The binder covers a surface of a bacterial ferrous iron transporter FeoA-like domain-containing protein made up of exposed β-strands, a neighboring helix and the loops around them. The effects on binding described here, like the structures, all come from structure prediction and not from laboratory tests.

Target sequence: MEHPLSLDKIKAGEWATIKKVNAKGRFKKRLIEMGFVENTKIYVQKSAPLNDPVEYVIKGYHVSLRRSEAAQVAVSQGGS

Starting design, an 83-residue minibinder: QPPYKFVLLLLDEDKKEPLKQVALTVDRKPGDIFRVEIEDENGNRLDEIVTVDKNGTLTVDISDFADSDGMLEINAYPLKDSQ

Predicted starting complex, target first:
Amino acid sequence: MEHPLSLDKIKAGEWATIKKVNAKGRFKKRLIEMGFVENTKIYVQKSAPLNDPVEYVIKGYHVSLRRSEAAQVAVSQGGS
Amino acid sequence: QPPYKFVLLLLDEDKKEPLKQVALTVDRKPGDIFRVEIEDENGNRLDEIVTVDKNGTLTVDISDFADSDGMLEINAYPLKDSQ
């Protein structure tokens, strides 16, 4: 049983695991190229003084997304 | 001596309000100074000097890129020579 979340709901300083990119078109392509694929771990940067955009760390990359964009990424809480 | 590298995705899906700033975590002392280079996919480039704030971040003005579509590549170079 799953409790699907979107990436924008993961709190600063927390980890998530990518489940699926629900985005379309060029945005989906860009995310996949950056490693937003199933089972990849992503970190929500702890020192994030801005509410939007939010800084993430995935596969060693520091990637900032609008919260509306992060909402299109399905995740589970935590990383393993 | 790395440049700290960051990417910001600027994909215009719904004509959202333009972003004016982005915060970049560098894990350096407040008051440390960086040269920040910003480049969009069309080669438009801006350099600025940014000081690390009390949160350990560089808050960078990106309002000149409000009409960009794609991504910004941002490179932050520390200016302090600590050896």

The binder's first strand pairs with the target's backbone at His62 and Ser64. Every mutation is in the binder, and each candidate is compared with the working design, the best so far.

The first candidate combines V7L, L9Q, K16R and M71V. Strand residues Val7 and Leu9 pack against target Met34 and target Phe27, Leu31 and Leu65, respectively. Loop residue Lys16 meets target Arg66 and Ser68, while Met71 grazes target Arg30. With these mutations in place, predicted binding falls sharply, and no reliable complex emerges. A polar glutamine among hydrophobic side chains is a plausible cause, though it is not tested alone.

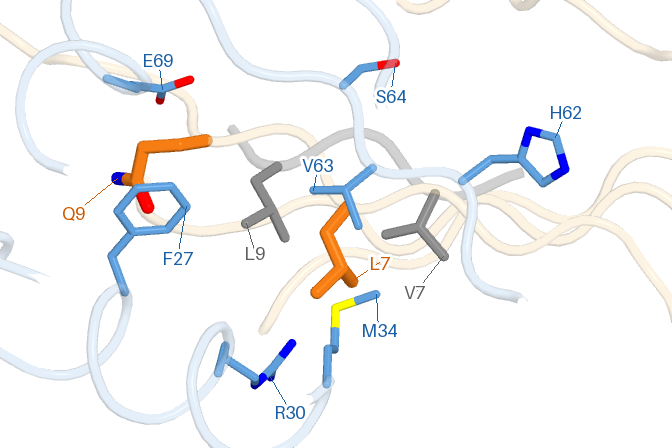
L9Q and V7L near target Phe27, Met34 and Ser64, with old side chains gray, new ones orange and target residues blue. These views use one predicted model apiece and draw its polar contacts as dashes; the text counts only contacts that most of the models share.

K5A and L24F alter strand residues that only brush target His62 and Glu55, respectively. Should both be made, recognition of the target is expected to deteriorate greatly. Ala5 still brushes His62 and Phe24 finds no lasting partner, but the binder shifts. Its Asp14 gains a salt bridge to target Arg66, while Leu9 loses its backbone bond to target Ser64. The slight original contacts do not explain this movement.

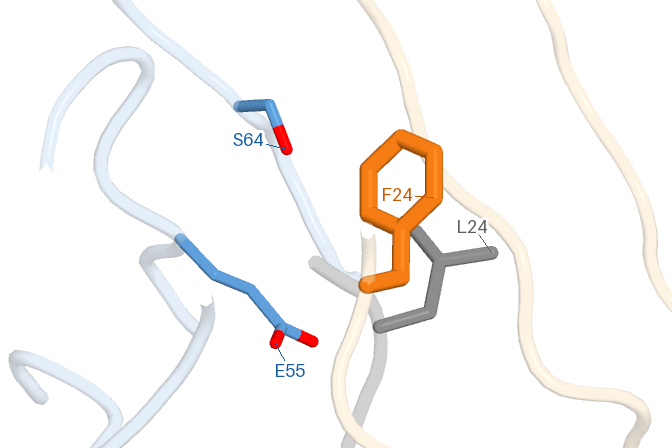
L24F near target Glu55 and Ser64.

L11Y and L19H change two loop leucines, one lying against target Arg26, Phe27 and Arg30, the other against target Pro53 and Arg66. The double mutant should bind far less avidly than the working design. It has no dependable docking position, perhaps because rigid, partly polar rings fit these sites poorly.

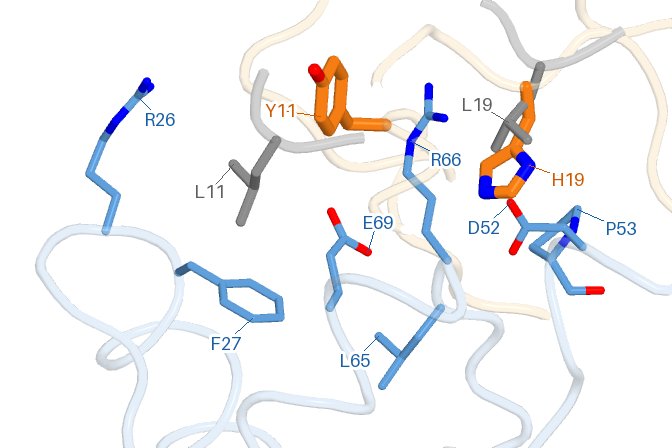
L19H and L11Y, overlaid on the earlier pose, near target Phe27, Pro53 and Arg66.

The next candidate carries L9S, P18Q, V22L and A23K. Leu9 occupies its hydrophobic patch and Pro18 skims target Arg66. In the second strand, Val22 meets target Pro53, and Ala23 meets target Pro49 and Leu50. With these applied, modelled binding is greatly reduced, and the placement becomes uncertain. Serine probably leaves the patch unfilled, although the other mutations may contribute.

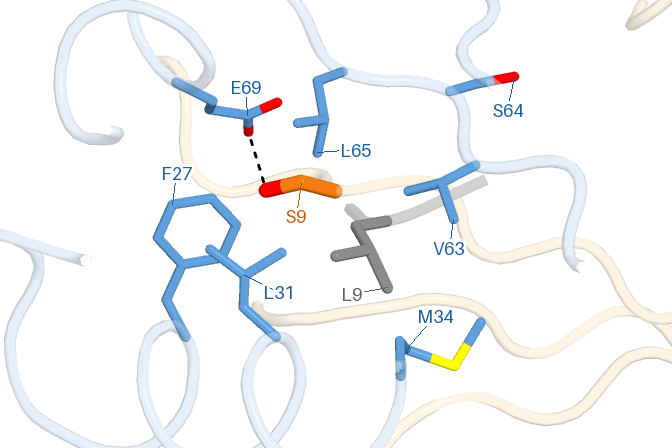
L9S near target Phe27, Leu31 and Leu65.

L8Y replaces a first-strand leucine resting on target Pro53 and Ser64, and T57L a fifth-strand threonine resting on target Pro49. With both in place, predicted binding drops steeply. Tyr8 keeps the same partners and Leu57 has no stable one. The binder loses backbone hydrogen bonds from Leu9 to target Ser64 and from Glu17 to target Arg66, suggesting that the larger ring may pry the strands apart.

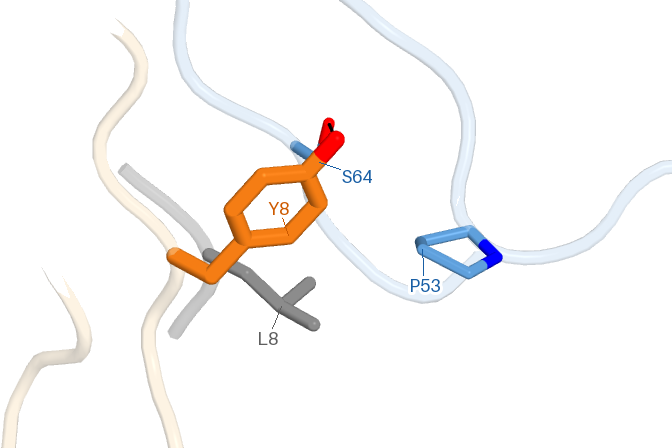
L8Y near target Pro53 and Ser64.

L10D changes a loop residue without a regular partner. It comes with T25M, at a second-strand threonine that touches target Gln45 and hydrogen-bonds to target Glu55. Should these be made, recognition is predicted to improve, and this candidate becomes the working design. Asp10 forms a salt bridge with target Arg66, despite the nearby negative charge of target Glu69. Met25 keeps the backbone bond to Glu55 and extends along target Gln45, Lys46 and Ser47. Binder Leu11, Asp12 and Glu41 also gain polar links to target Glu69, Gln72 and Arg26, respectively. Charge pairing and broader packing could both help.

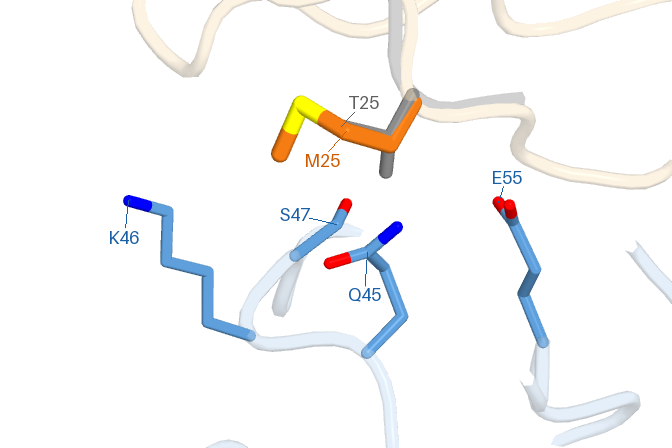
T25M near target Gln45, Lys46, Ser47 and Glu55.

V7L, L8P, M25P and T57E follow. Val7 pairs with the target strand, Leu8 covers target Pro53, Met25 bonds through its backbone to target Glu55, and Thr57 touches target Pro49. This mutant should bind much less avidly than the working design, and it cannot be placed reliably. Proline lacks an amide hydrogen and distorts strands, so either proline could disrupt the binding edge.

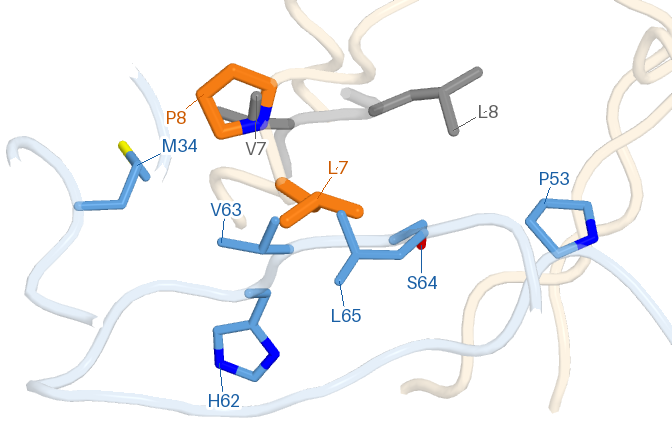
V7L and L8P, overlaid on the earlier pose, near target Pro53, His62 and Ser64.

Another candidate joins K5V, F6W, L9Q and L19A. Lys5 grazes target His62, and Phe6 lies on target Glu55 and His62. Leu9 now contacts target Arg30, Val63 and Leu65, while Leu19 covers target Pro53 and Arg66. With these applied, binding is presumably much reduced, as no credible complex is modelled. Glutamine again brings polarity to a hydrophobic site, and alanine would remove packing.

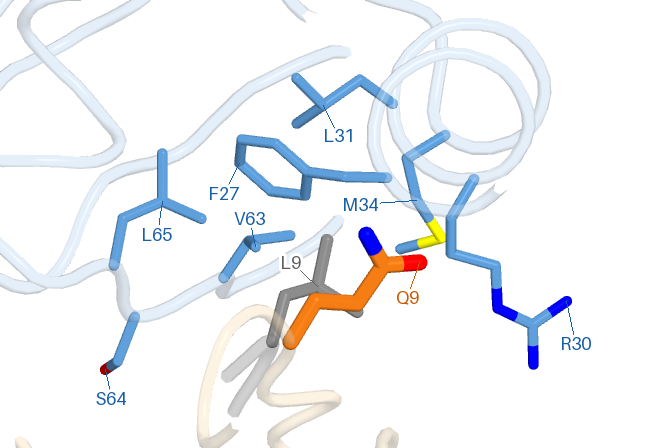
L9Q, overlaid on the earlier pose, near target Arg30, Val63 and Leu65.

V7T, L11M, T57L and N75T are tried together. Val7 supplies strand pairing, Leu11 packs on target Phe27 and Arg30, Thr57 touches target Pro49, and Asn75 has no consistent contact. With these in place, predicted binding rises, and all four pass into the working design. Thr7 preserves the pairing and touches target Met34. Met11 adds target Arg26 while keeping the backbone bond to target Glu69. Leu57 meets target Ser47, and Thr75 remains uninvolved. Binder Ala23 leaves target Pro49 and Leu50, and Met25 leaves Ser47. Flexible methionine may suit the long arginine side chains, but no single mutation can be credited. The gain does suggest that T57L was not the main problem when paired with L8Y.

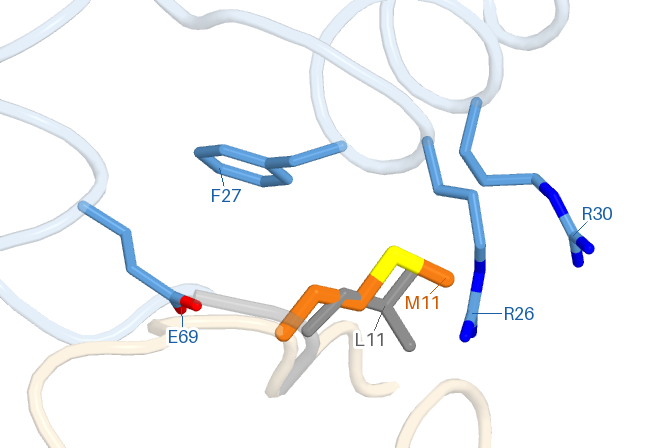
L11M near target Arg26, Phe27, Arg30 and Glu69.

K16Y, E17V, V22Y and M71Y affect Lys16 and Glu17, both engaging target Arg66, Val22 on target Pro53, and Met71, now on target Arg30. Should they be made, recognition is expected to deteriorate severely. No trustworthy pose results, possibly because the added tyrosines crowd the interface.

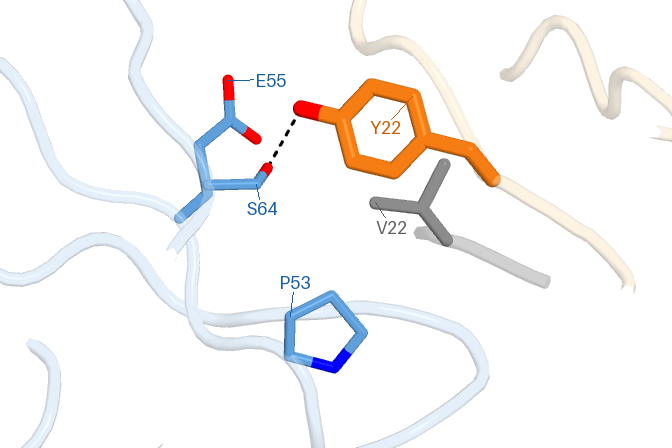
V22Y near target Pro53, Glu55 and Ser64.

T7L, L9V, M11L and M71L alter the residues facing the target helix, which between them contact its Arg26, Phe27, Arg30 and Met34. The mutant should bind less avidly than the working design. Strand pairing survives, Leu7 adds target Tyr61 and Val63, and Leu71 stays on Arg30. Val9 keeps target Phe27 and Leu65 and gains Met34, but gives up Arg30 and Val63. Leu11 loses Arg30 and the bond to target Glu69. Hydrophobic replacements seem to preserve docking here, although shorter ones cover the helix less well.

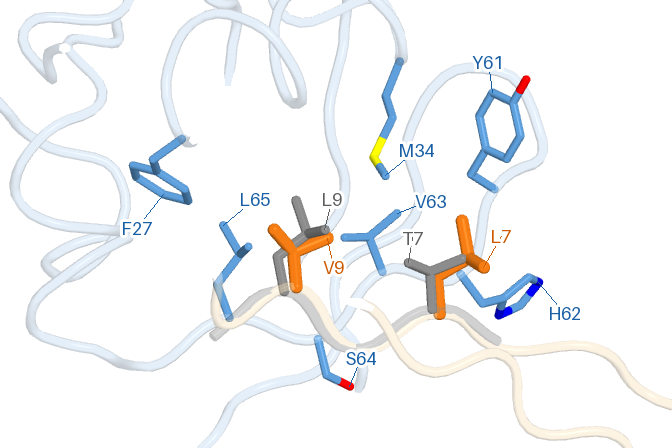
L9V and T7L near target Phe27, Met34, Tyr61 and Leu65.

L9K and L19E replace the leucines lying against target Phe27 and Leu65 and against target Pro53 and Arg66, respectively. With both applied, computed binding is greatly reduced, with no well-defined complex. Burying lysine near target Arg30 is probably costly, and any attraction between Glu19 and Arg66 does not appear to compensate.

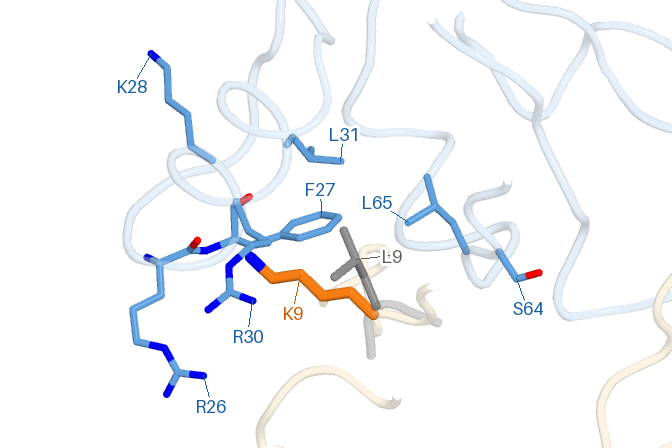
L9K, overlaid on the earlier pose, near target Phe27, Arg30 and Leu65.

F6L, L8N, P18L and L57F change residues touching target His62, Pro53, Arg66 and Ser47, respectively. With these in place, predicted binding falls sharply, and docking is unresolved. Losing both an aromatic ring and a hydrophobic side chain from the pairing strand is a likely contributor.

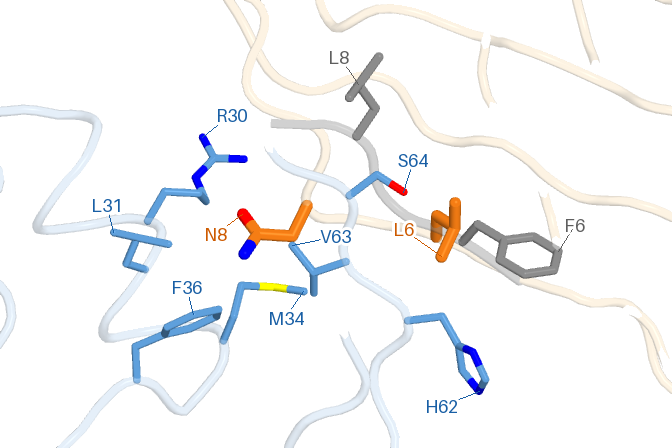
L8N and F6L, overlaid on the earlier pose, near target Met34, His62 and Ser64.

The next set is D10P, M11Y, M25Q and M71L. Asp10 pairs with target Arg66, Met11 and Met71 lie on the target helix, and Met25 lies along target Gln45 and Lys46. Should these be made, modelled recognition deteriorates drastically, leaving no convincing pose. Proline cannot form the salt bridge and may reshape the loop, while tyrosine at 11 may again be too bulky.

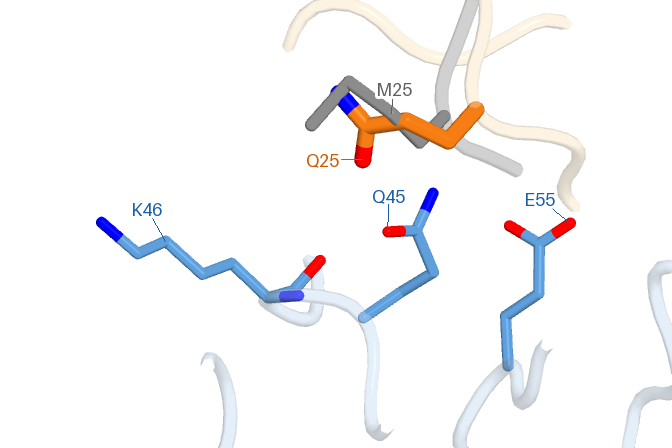
M25Q near target Gln45, Lys46 and Glu55.

D10S and K16E both concern target Arg66, which forms a salt bridge with Asp10 and packs against Lys16. This mutant should bind far less avidly than the working design, and its position is indeterminate. An acid at 16 apparently cannot substitute for one at 10, and it might be repelled by target Glu69.

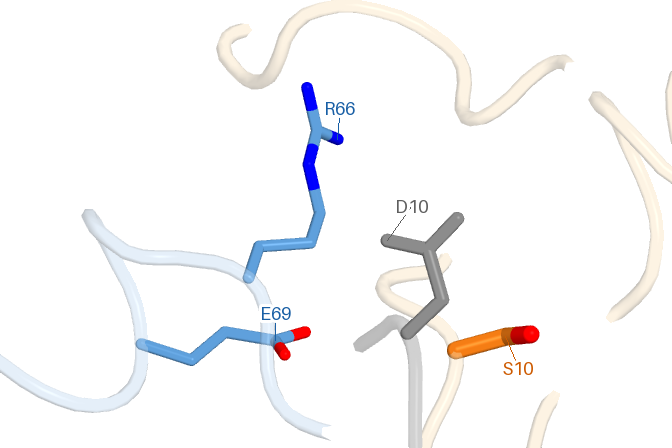
D10S near target Arg66 and Glu69.

K5F changes the lysine skimming target His62, and L19M the leucine on target Pro53 and Arg66. With both applied, binding is presumably reduced. The new side chains keep the same partners, while binder Leu9 gains target Leu31 and Asp10 gains a backbone bond to target Glu69. These contacts do not account for the decline.

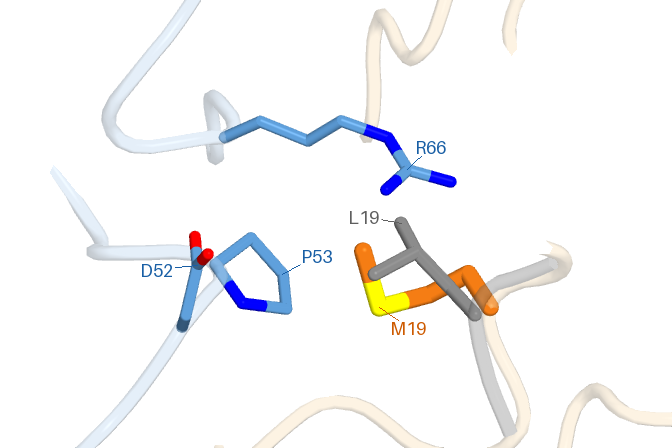
L19M near target Asp52, Pro53 and Arg66.

L9H and L19A again replace the leucines resting on target Phe27 and Pro53, respectively. With these in place, predicted binding drops steeply, and no reliable arrangement is found. A polar ring at one site and a short methyl group at the other probably both weaken hydrophobic packing.

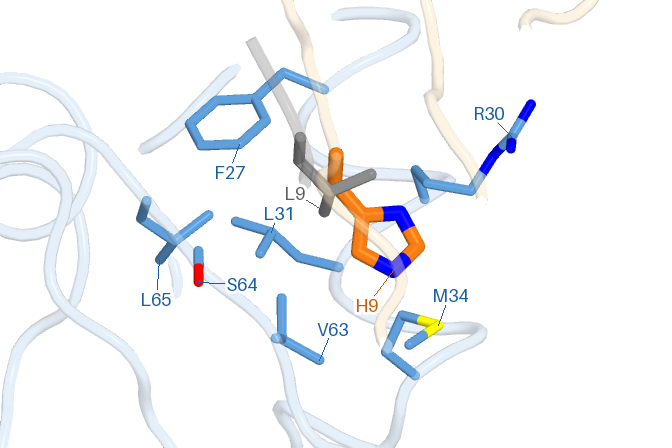
L9H, overlaid on the earlier pose, near target Phe27, Val63 and Leu65.

F6V, T7L, D10L and K16P alter Phe6 on target Glu55 and His62, Thr7 on target Met34, and Asp10 and Lys16 at target Arg66. Should they be made, recognition is expected to deteriorate greatly. Leu7 keeps its contacts, but Val6 loses His62, and neither Leu10 nor Pro16 holds the target. Binder Leu9 and Met71 gain packing on Met34, yet Leu8 leaves target Pro53 and Leu9 loses its backbone bond to target Ser64. Releasing Arg66 may loosen that end of the paired strand.

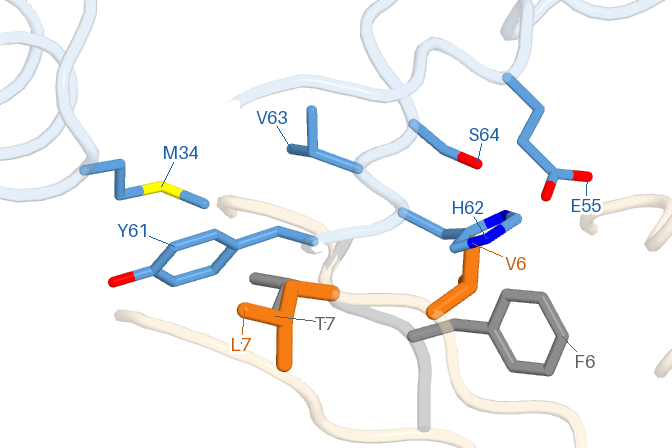
T7L and F6V near target Met34, Glu55 and His62.

The best design overall carries V7T, L10D, L11M, T25M, T57L and N75T. It is predicted to bind far better than the starting design, with a confidently modelled interface.

Final design: QPPYKFTLLDMDEDKKEPLKQVALMVDRKPGDIFRVEIEDENGNRLDEIVTVDKNGLLTVDISDFADSDGMLEITAYPLKDSQ

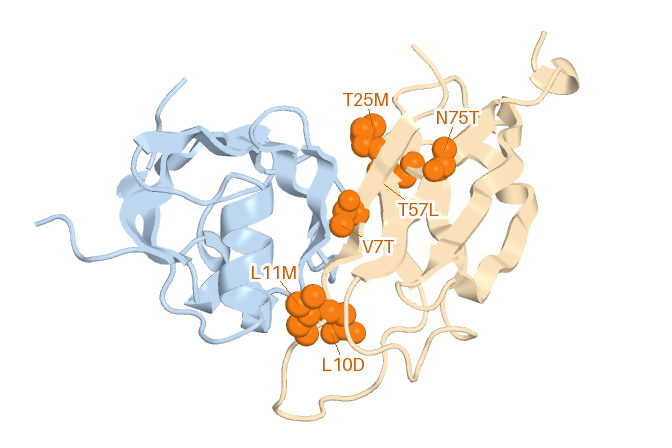
The final complex, with the target pale blue, the binder pale orange and side chains that differ from the start as orange spheres.

The predictions favor a binder strand that pairs with target His62 and Ser64 through positions 7 and 9, with aromatic Phe6 over His62 and a β-branched residue such as threonine at 7. Leucine is preferred at 9, against target Phe27, Val63 and Leu65, and at 8 and 19, around target Pro53. Target Arg66 is best served by aspartate at 10, with Lys16 and the Glu17 backbone alongside. Methionines at 11 and 71 and the acid Glu41 suit the arginine-bearing target helix, and Met25 suits target Gln45 and Lys46.

Because mutations were always combined, these preferences remain inferences. The predictions weigh most consistently against polar or charged residues at 9, and also disfavor small or polar residues at 19, tyrosine at 8 or 11, prolines in the contacting strands, and removal of the acid at 10.